Side-chain swaps in a minibinder against a fungal short-chain dehydrogenase/reductase

The surface this binder covers is an exposed beta strand, the helices beside it and a few adjoining loops on a short-chain dehydrogenase/reductase (SDR) from leotiomyceta. The 68-residue minibinder meets it mainly with its first helix and third strand. Every structure and every effect on binding here is computed, not measured.

Target sequence: MKSVLITGCGKGGIGEALALQYQARGCTVLATVLPWESKTHLSSVGITCLELDVTKDESVAALRKAVEEKIGDRLDILVNNAGICYTMTAIDTDVQQVQQMFDVNLFGPIRMVNIFHGLLIQAKGCIVNIGSVGGIVPYMYGSSYNASKAALHHWGNTLRVEMSPLGVRVINIISGNIGTNILSRDASRTLPPSTSPLQFSLLNFN

Starting binder: MKVSRDNAIEFLAEYLENSDADVLEREAEDEDGNEIGTLYAIKDEDGNVFLISLGDDPDDPLEFVSVD

The two are predicted to dock like this:
């Protein structure tokens, strides 16, 4: 029976859906939510739900202890799914918002691997990074988010090279409708008068 | 037409169990279970895995996964 640790399993997101799907496949699922988020969407169906803020070293360390208490010294699958968005034109960007987003989208996975690599190596396990088509193809309002996902993709591919001799696989997942959504679509909307003149539409892959 | 969220997530979980594959494909289904196209997981030369949906109707492309 494989063990799966999933970050970012707040209600309604991909993390929750993956947790439910892995449970249905007979895995031992450890789902995480932010400390102030509800756990009932997962605990009500028998999924272990733990607290995690990937931006805090002490939160990751506490999670490591809770995970070891539940599953011992082996973790088969780590899913780096926790992420946040920041939608803004490049010229109107607030750098502090970008720093916060990078702390979740890139440094979060780095902290997770720093703490959990021993359990993954012991299991000859797998690291899954939930990326985005935005890390590959440009679109309006996505400059900082796309940069954070591009950084995640490249870090993950380098991690894959490093972890391969240790028997740990690394997979970056890129989701979205390619070829029909980014290059041929313009999801036009009337913008409020107070918005930047460059904020007139958002292409959405997810 | 829209691929059901359950179908898309099930496909993702299936691919992750078989992550050595360069290509995996499966029937895409709507919320009612009707076949509306094909789901693909395609590994590129850099090691990234693309989750793509392609509808049977070229004038009505599918959305594979809808996330915020």
């Amino acid at each position: 029976m494989k063990s799966v640790l999933i970050t970012g399993c707040g209600k309604g997101g991909i993390g929750e859906a993956l947790a439910l799907q892995y449970q249905a496949r007979g895995c031992t699922v450890l789902a995480t939510v932010l400390p102030w988020e509800s756990k009932t969407h997962l605990s009500s169906v028998g999924i272990t739900c733990l607290e995690l803020d990937v931006t805090k070293d002490e939160s990751v360390a506490a999670l490591r202890k809770a995970v070891e208490e539940k599953i011992g010294d082996r973790l088969d699958i780590l899913v780096n799914n926790a992420g946040i968005c920041y939608t803004m034109t490049a010229i109107d960007t607030d750098v502090q918002q970008v720093q916060q987003m990078f702390d979740v989208n890139l440094f979060g996975p780095i902290r997770m691997v720093n703490i959990f690599h021993g359990l993954l190596i012991q299991a000859k396990g797998c690291i899954v990074n939930i990326g985005s088509v935005g890390g590959i193809v440009p679109y309006m309002y996505g400059s900082s988010y796309n940069a954070s996902k591009a950084a995640l993709h490249h870090w993950g591919n380098t991690l894959r090279v490093e972890m391969s001799p240790l028997g740990v696989r690394v997979i970056n997942i890129i989701s979205g409708n390619i070829g029909t959504n980014i290059l041929s679509r313009d999801a036009s909307r009337t913008l409020p008068p107070s918005t930047s003149p460059l904020q007139f539409s958002l292409l959405n892959f997810n | 037409m829209k691929v059901s969220r359950d179908n898309a997530i099930e496909f993702l979980a299936e691919y992750l169990e078989n992550s050595d594959a360069d290509v995996l494909e499966r029937e895409a289904e709507d919320e009612d279970g009707n076949e509306i196209g094909t789901l693909y997981a395609i590994k590129d030369e850099d090691g990234n895995v693309f989750l793509i949906s392609l509808g049977d109707d070229p004038d009505d492309p599918l959305e594979f996964v809808s996330v915020d």

Each step makes one or more swaps in the baseline, meaning the best design so far, and is compared with it. Swaps are always in the binder, and target residues are labelled as such.

Step 1 is E10I+A13G, which is predicted to be harmful for binding. In helix 1, binder E10 and A13 both touch target Q21 and R25, but the variant cannot be placed reliably. Glycine may loosen the helix, and isoleucine may suit those polar neighbors poorly, though the two effects cannot be separated.

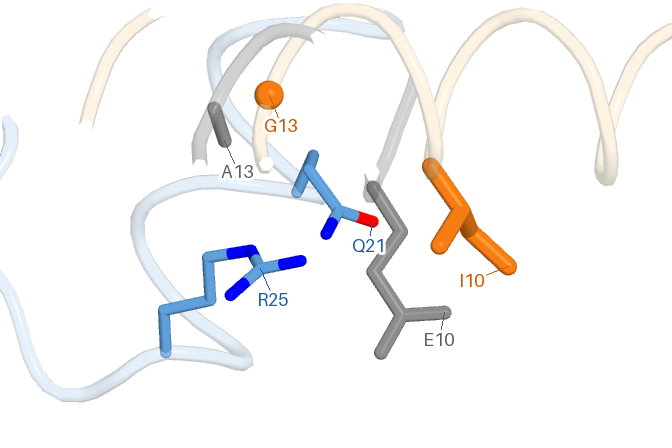
E10I+A13G beside target Q21 and R25, with old side chains in gray, new ones in orange and target residues in blue. Here and below, any dashes link polar atoms that lie close in one sampled model; the text goes by what most predictions agree on, which may be fewer bonds.

With L16E in step 2, predicted binding weakens sharply. Binder L16 reaches from helix 1 to target V128, I171 and I173, and no convincing complex forms with glutamate there. The likely cost is burying a charge among hydrocarbon side chains that cannot replace its lost water.

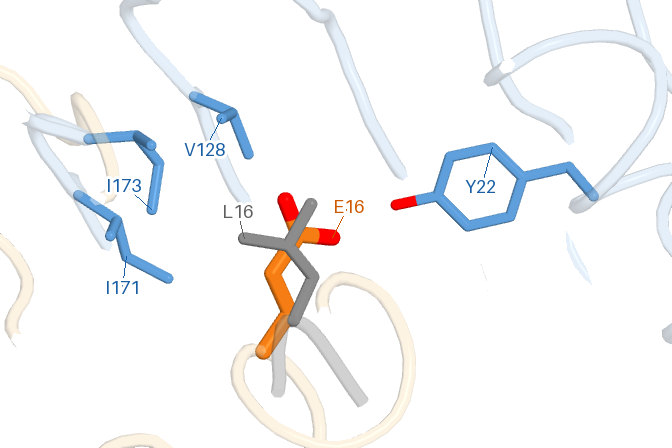
L16E laid onto the earlier pose, with target Y22, V128, I171 and I173.

The L16F+V49N variant in step 3 is expected to engage the target far less strongly than the baseline. Binder V49, in strand 3, shares target I171 and I173 with L16 and pairs its backbone with target N172 and I174. The variant has no dependable placement, perhaps because the ring crowds this patch, the amide is too polar for it, or both.

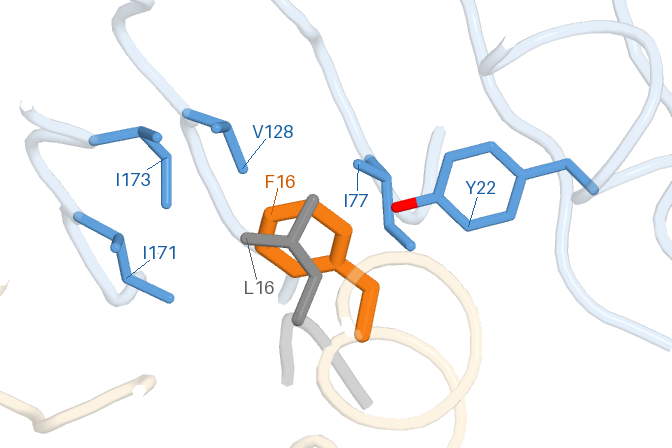
L16F among target Y22, I77, V128, I171 and I173.

In step 4, A21E+F64I is very harmful to modelled binding. Both are binder loop positions: A21 has no lasting contact, while F64 makes a backbone hydrogen bond to target N177. After the swaps the binder's position is uncertain, and the contacts do not reveal which is responsible.

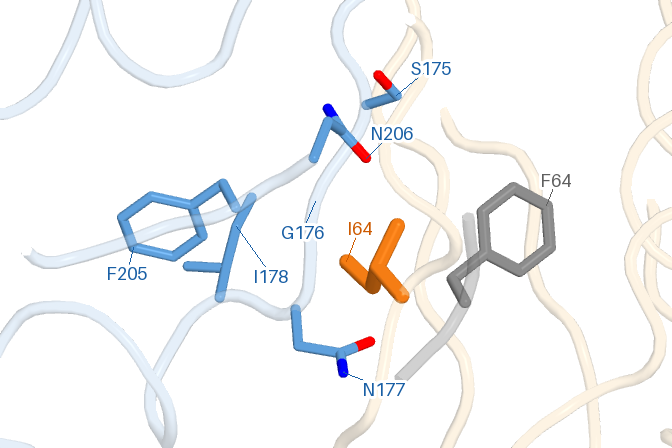
F64I laid onto the earlier pose, near target G176, N177, I178 and F205.

With F64R in step 5, computed binding weakens. The binder shifts, the backbone bond to target N177 disappears, and arginine finds no regular partner. Arginine has the same backbone groups as phenylalanine, so the side chain presumably affects how this loop lies.

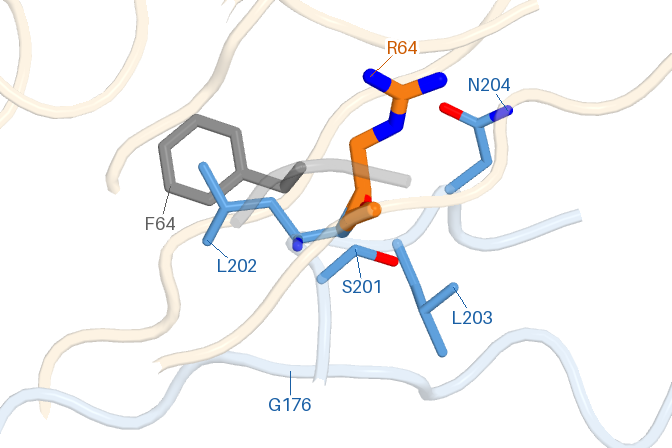
F64R with the old binder laid onto the new pose, near target G176, L202 and L203.

The I52Y+V65H variant in step 6 is predicted to bind about as strongly as the baseline. Binder position 52, in strand 3, trades packing against target I178 for target F200, while loop position 65 makes no steady contact either way. One nonpolar contact may simply replace another, and neither swap is kept.

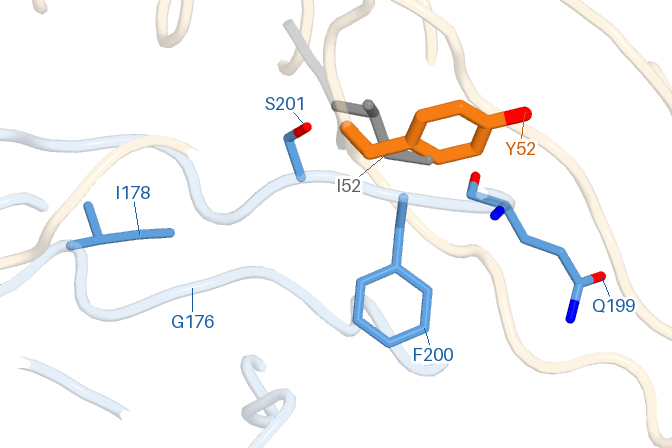
I52Y near target I178, Q199 and F200.

Step 7, V49L, is harmful in the prediction. Valine sits against target I171 and I173 in the paired strand, whereas leucine leaves no trustworthy bound arrangement. Hydrophobicity alone seems insufficient here. Valine is shorter and branches at its beta carbon, a shape that favors strands and may fit this space better.

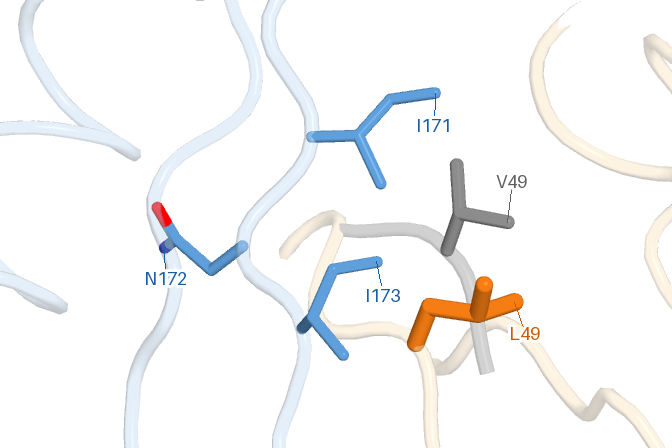
V49L beside target I171, N172 and I173.

With L16I in step 8, predicted binding improves, and this variant becomes the baseline. Binder residue 16 keeps target V128 but exchanges target I171 and I173 for I77. The binder resettles, bringing its A13 and E17 against target Y22, with a backbone hydrogen bond from A13 as well. Leucine and isoleucine are isomers, so the gain plausibly comes from shape, which lets the helix seat differently.

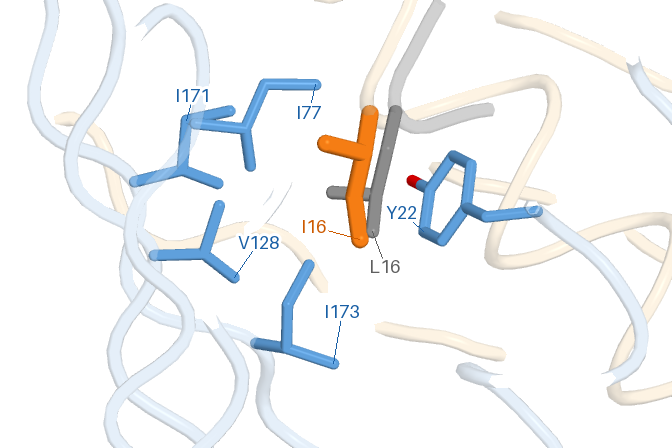
L16I among target Y22, I77, V128, I171 and I173.

The L51K variant in step 9 is modelled as engaging the target far less strongly than the baseline. Binder L51, in strand 3, rests on target I173 and pairs its backbone with target I174. Lysine yields no reliable complex, probably because it brings a charge onto the strand's hydrophobic face.

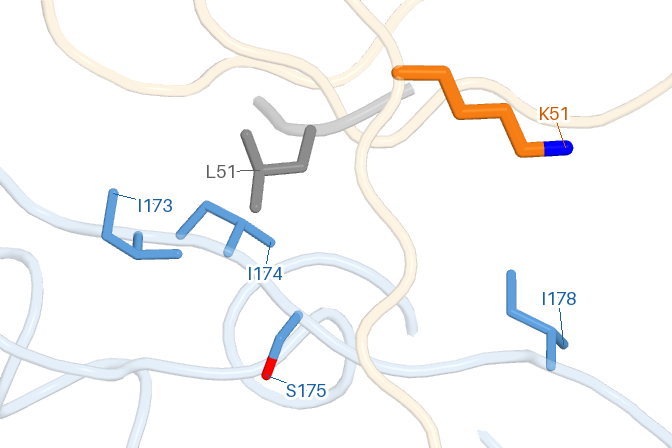
L51K beside target I173, I174, S175 and I178.

For predicted binding, N48S in step 10 is inconsequential. At this strand 3 position, serine preserves asparagine's hydrogen bonds to target N157 and N172 and its contact with target I174, so either small polar residue appears adequate. A shift adds backbone bonds from binder I16 to target R169 and binder G47 to target R160, without net benefit. N48 stays.

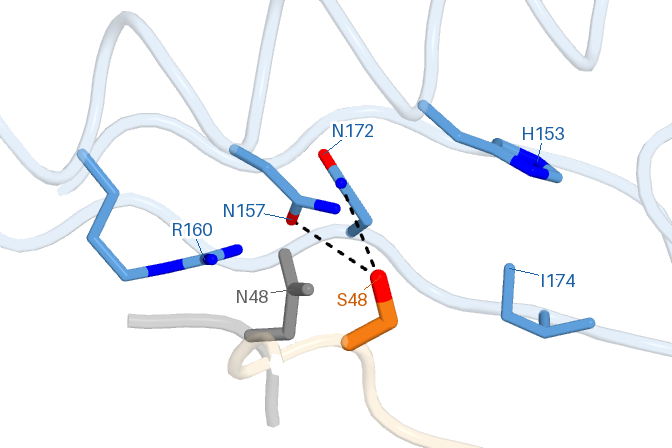
N48S with target H153, N157, R160, N172 and I174.

With I9N in step 11, binding is expected to weaken. Binder I9, in helix 1, spans target A17, L18 and Q21, but asparagine retains only A17. As the binder moves, its R5 loses target G13 and its A13 loses target Q21. New contacts with target F200 and S188 apparently cannot make up for the poorer helix packing.

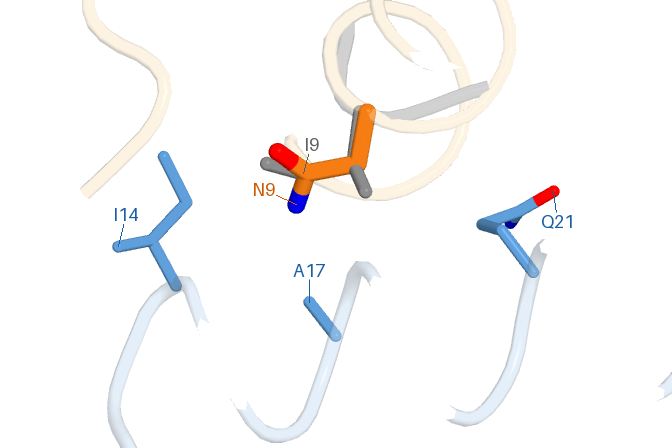
I9N with the old binder laid onto the new pose, near target I14, A17 and Q21.

The L54K+F64Y variant in step 12 is predicted to engage the target more strongly than the baseline, and both swaps carry forward. Binder position 54, in strand 3, has no lasting contact before or after. F64 has none in the outgoing baseline, whereas Y64 lies against target V133. The shifted binder also gains hydrogen bonds from its S66 to the target G176 backbone and from its V67 backbone to target S175. This step alone cannot divide the credit.

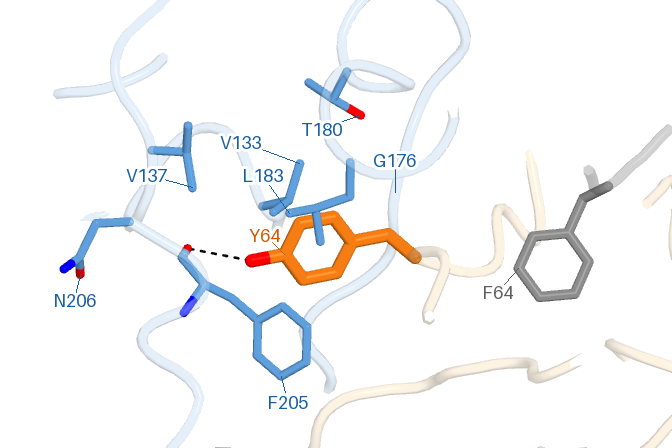
F64Y with the old binder laid onto the new pose, near target V133, V137, G176 and F205.

Step 13, Y40F+V49D, is severely harmful to computed binding. Binder Y40, in strand 2, has no regular target partner, while V49 covers target I171 and I173. The variant cannot be positioned with confidence. A buried aspartate is the likelier culprit, given that even leucine is unfavorable at 49, but Y40F is not tested alone.

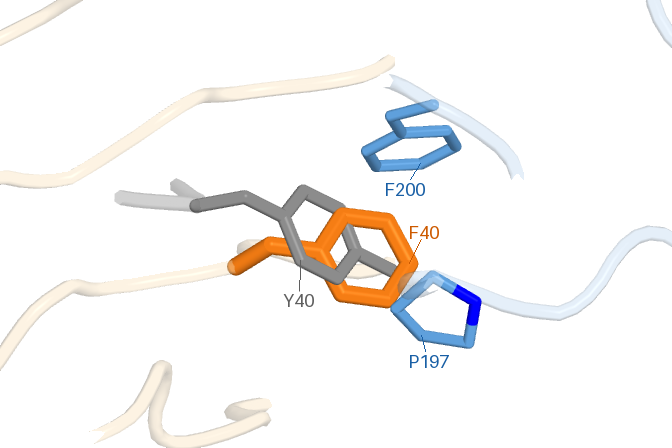
Y40F laid onto the earlier pose, near target P197 and F200.

With E63D in step 14, modelled binding holds steady. Neither acid at this binder loop position engages the target consistently, which may be why shortening it matters little. The binder moves and loses the bond from its V67 backbone to target S175 at no evident cost. E63 is retained.

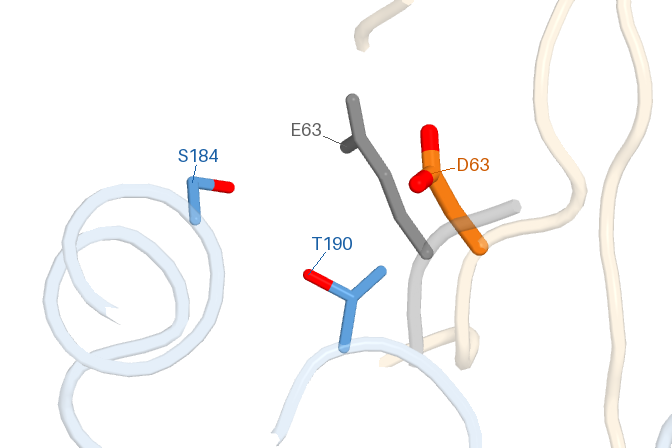
E63D near target S184 and T190.

The Y64F variant in step 15 is expected to bind about as strongly as the baseline, which keeps Y64. Phenylalanine still touches target V133 and adds target F205, while binder F50 loses target I136 and binder V67 loses its bond to target S175. The hydroxyl thus looks dispensable. That hints at a role for L54K in step 12, although no direct contact explains one.

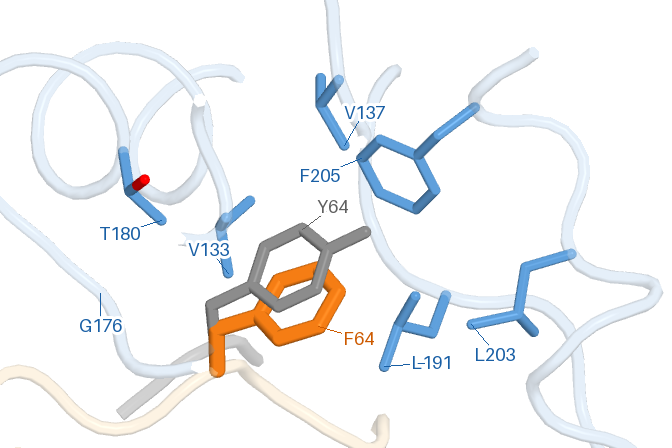
Y64F among target V133, V137, L203 and F205.

In step 16, S19Y+Y40M makes little difference to predicted binding and is not kept. Binder S19, in the loop after helix 1, hydrogen bonds to target R169 and touches target I171, whereas tyrosine offers only a backbone bond to R169. Position 40 remains uninvolved. In the shifted complex, binder Y15 meets target I173 and binder D20 meets target R169, possibly balancing the loss.

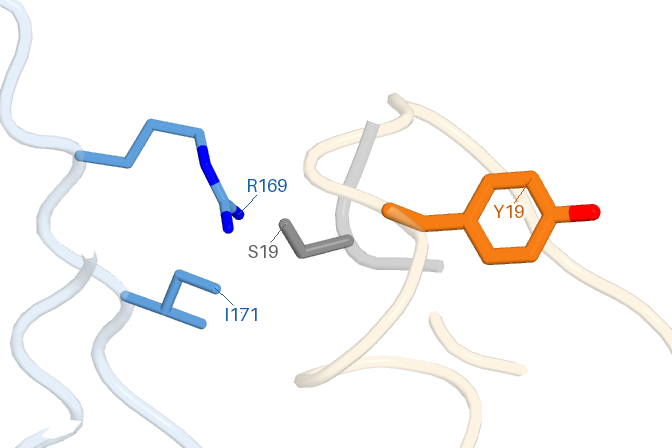
S19Y beside target R169 and I171.

With A13F in step 17, computed binding weakens. The ring touches target Y22 and R25, but alanine's backbone bond to Y22 is gone. Binder I16 also loses target I77, and binder E17 gives up target Y22 and its salt bridge to target R25, pairing with target K2 instead. The bulkier residue seems to push its helix neighbors off their partners.

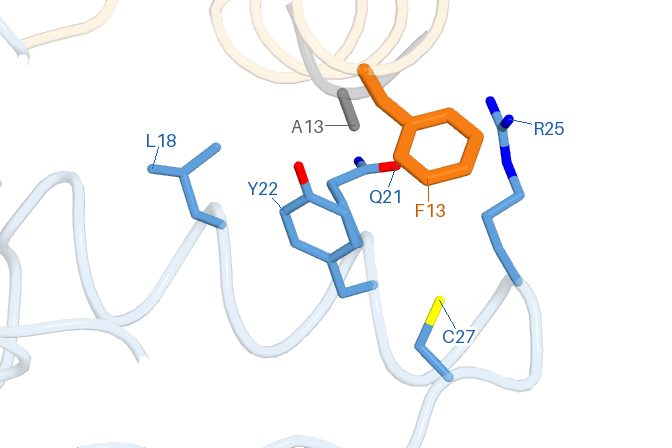
A13F among target L18, Q21, Y22, R25 and C27.

The S19P variant in step 18 is predicted to engage the target more strongly than the baseline, and it is kept. Proline rests against target R169, giving up serine's hydrogen bond and the contact with target I171. The binder shifts so that its Y15 meets target I171, its I16 meets target Y22 and its E17 backbone bonds to target K2. Meanwhile binder E17, F50 and V67 lose target Y22, I136 and S175, respectively. Unlike serine or tyrosine, proline restricts the backbone, which may hold the helix exit in a useful shape.

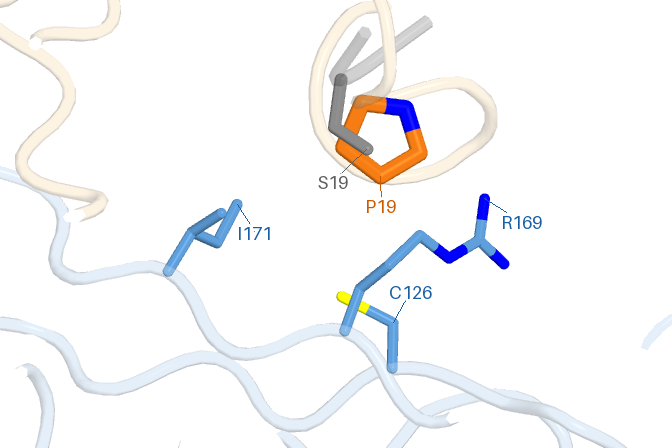
S19P near target C126, R169 and I171.

The best design overall is L16I+S19P+L54K+F64Y, with predicted binding far better than that of the start.

Final binder: MKVSRDNAIEFLAEYIENPDADVLEREAEDEDGNEIGTLYAIKDEDGNVFLISKGDDPDDPLEYVSVD

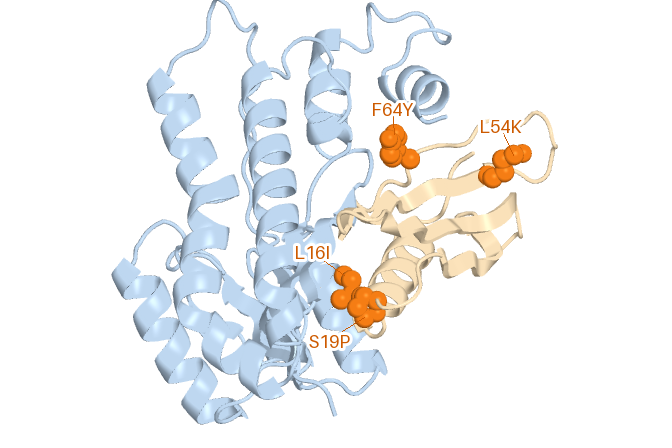
The whole final complex, with the target in pale blue, the binder in pale orange and side chains that differ from the start as orange spheres.

For this target, the predictions favor a binder strand that pairs with the backbone of target N172 and I174 while covering target I171 and I173 with nonpolar side chains. On the binder, that means valine at 49 and leucine at 51, alongside a small hydrogen-bonding residue, asparagine or serine, at 48.

On binder helix 1, they favor hydrophobic isoleucine at 9, compact alanine at 13 and isoleucine over leucine at 16, followed by proline at 19. Binder R5 bonds to the backbone of target G12 and G13, and binder E17 forms a salt bridge with target R25, though neither is varied here. At binder position 64, either phenylalanine or tyrosine serves against target V133, while 52, 63 and 65 tolerate the swaps tried.

The changes to avoid, according to the predictions, are charge at binder positions 16, 51, 64 and probably 49, a polar residue at 9, and extra bulk at 13 or 49, even when that bulk is hydrophobic.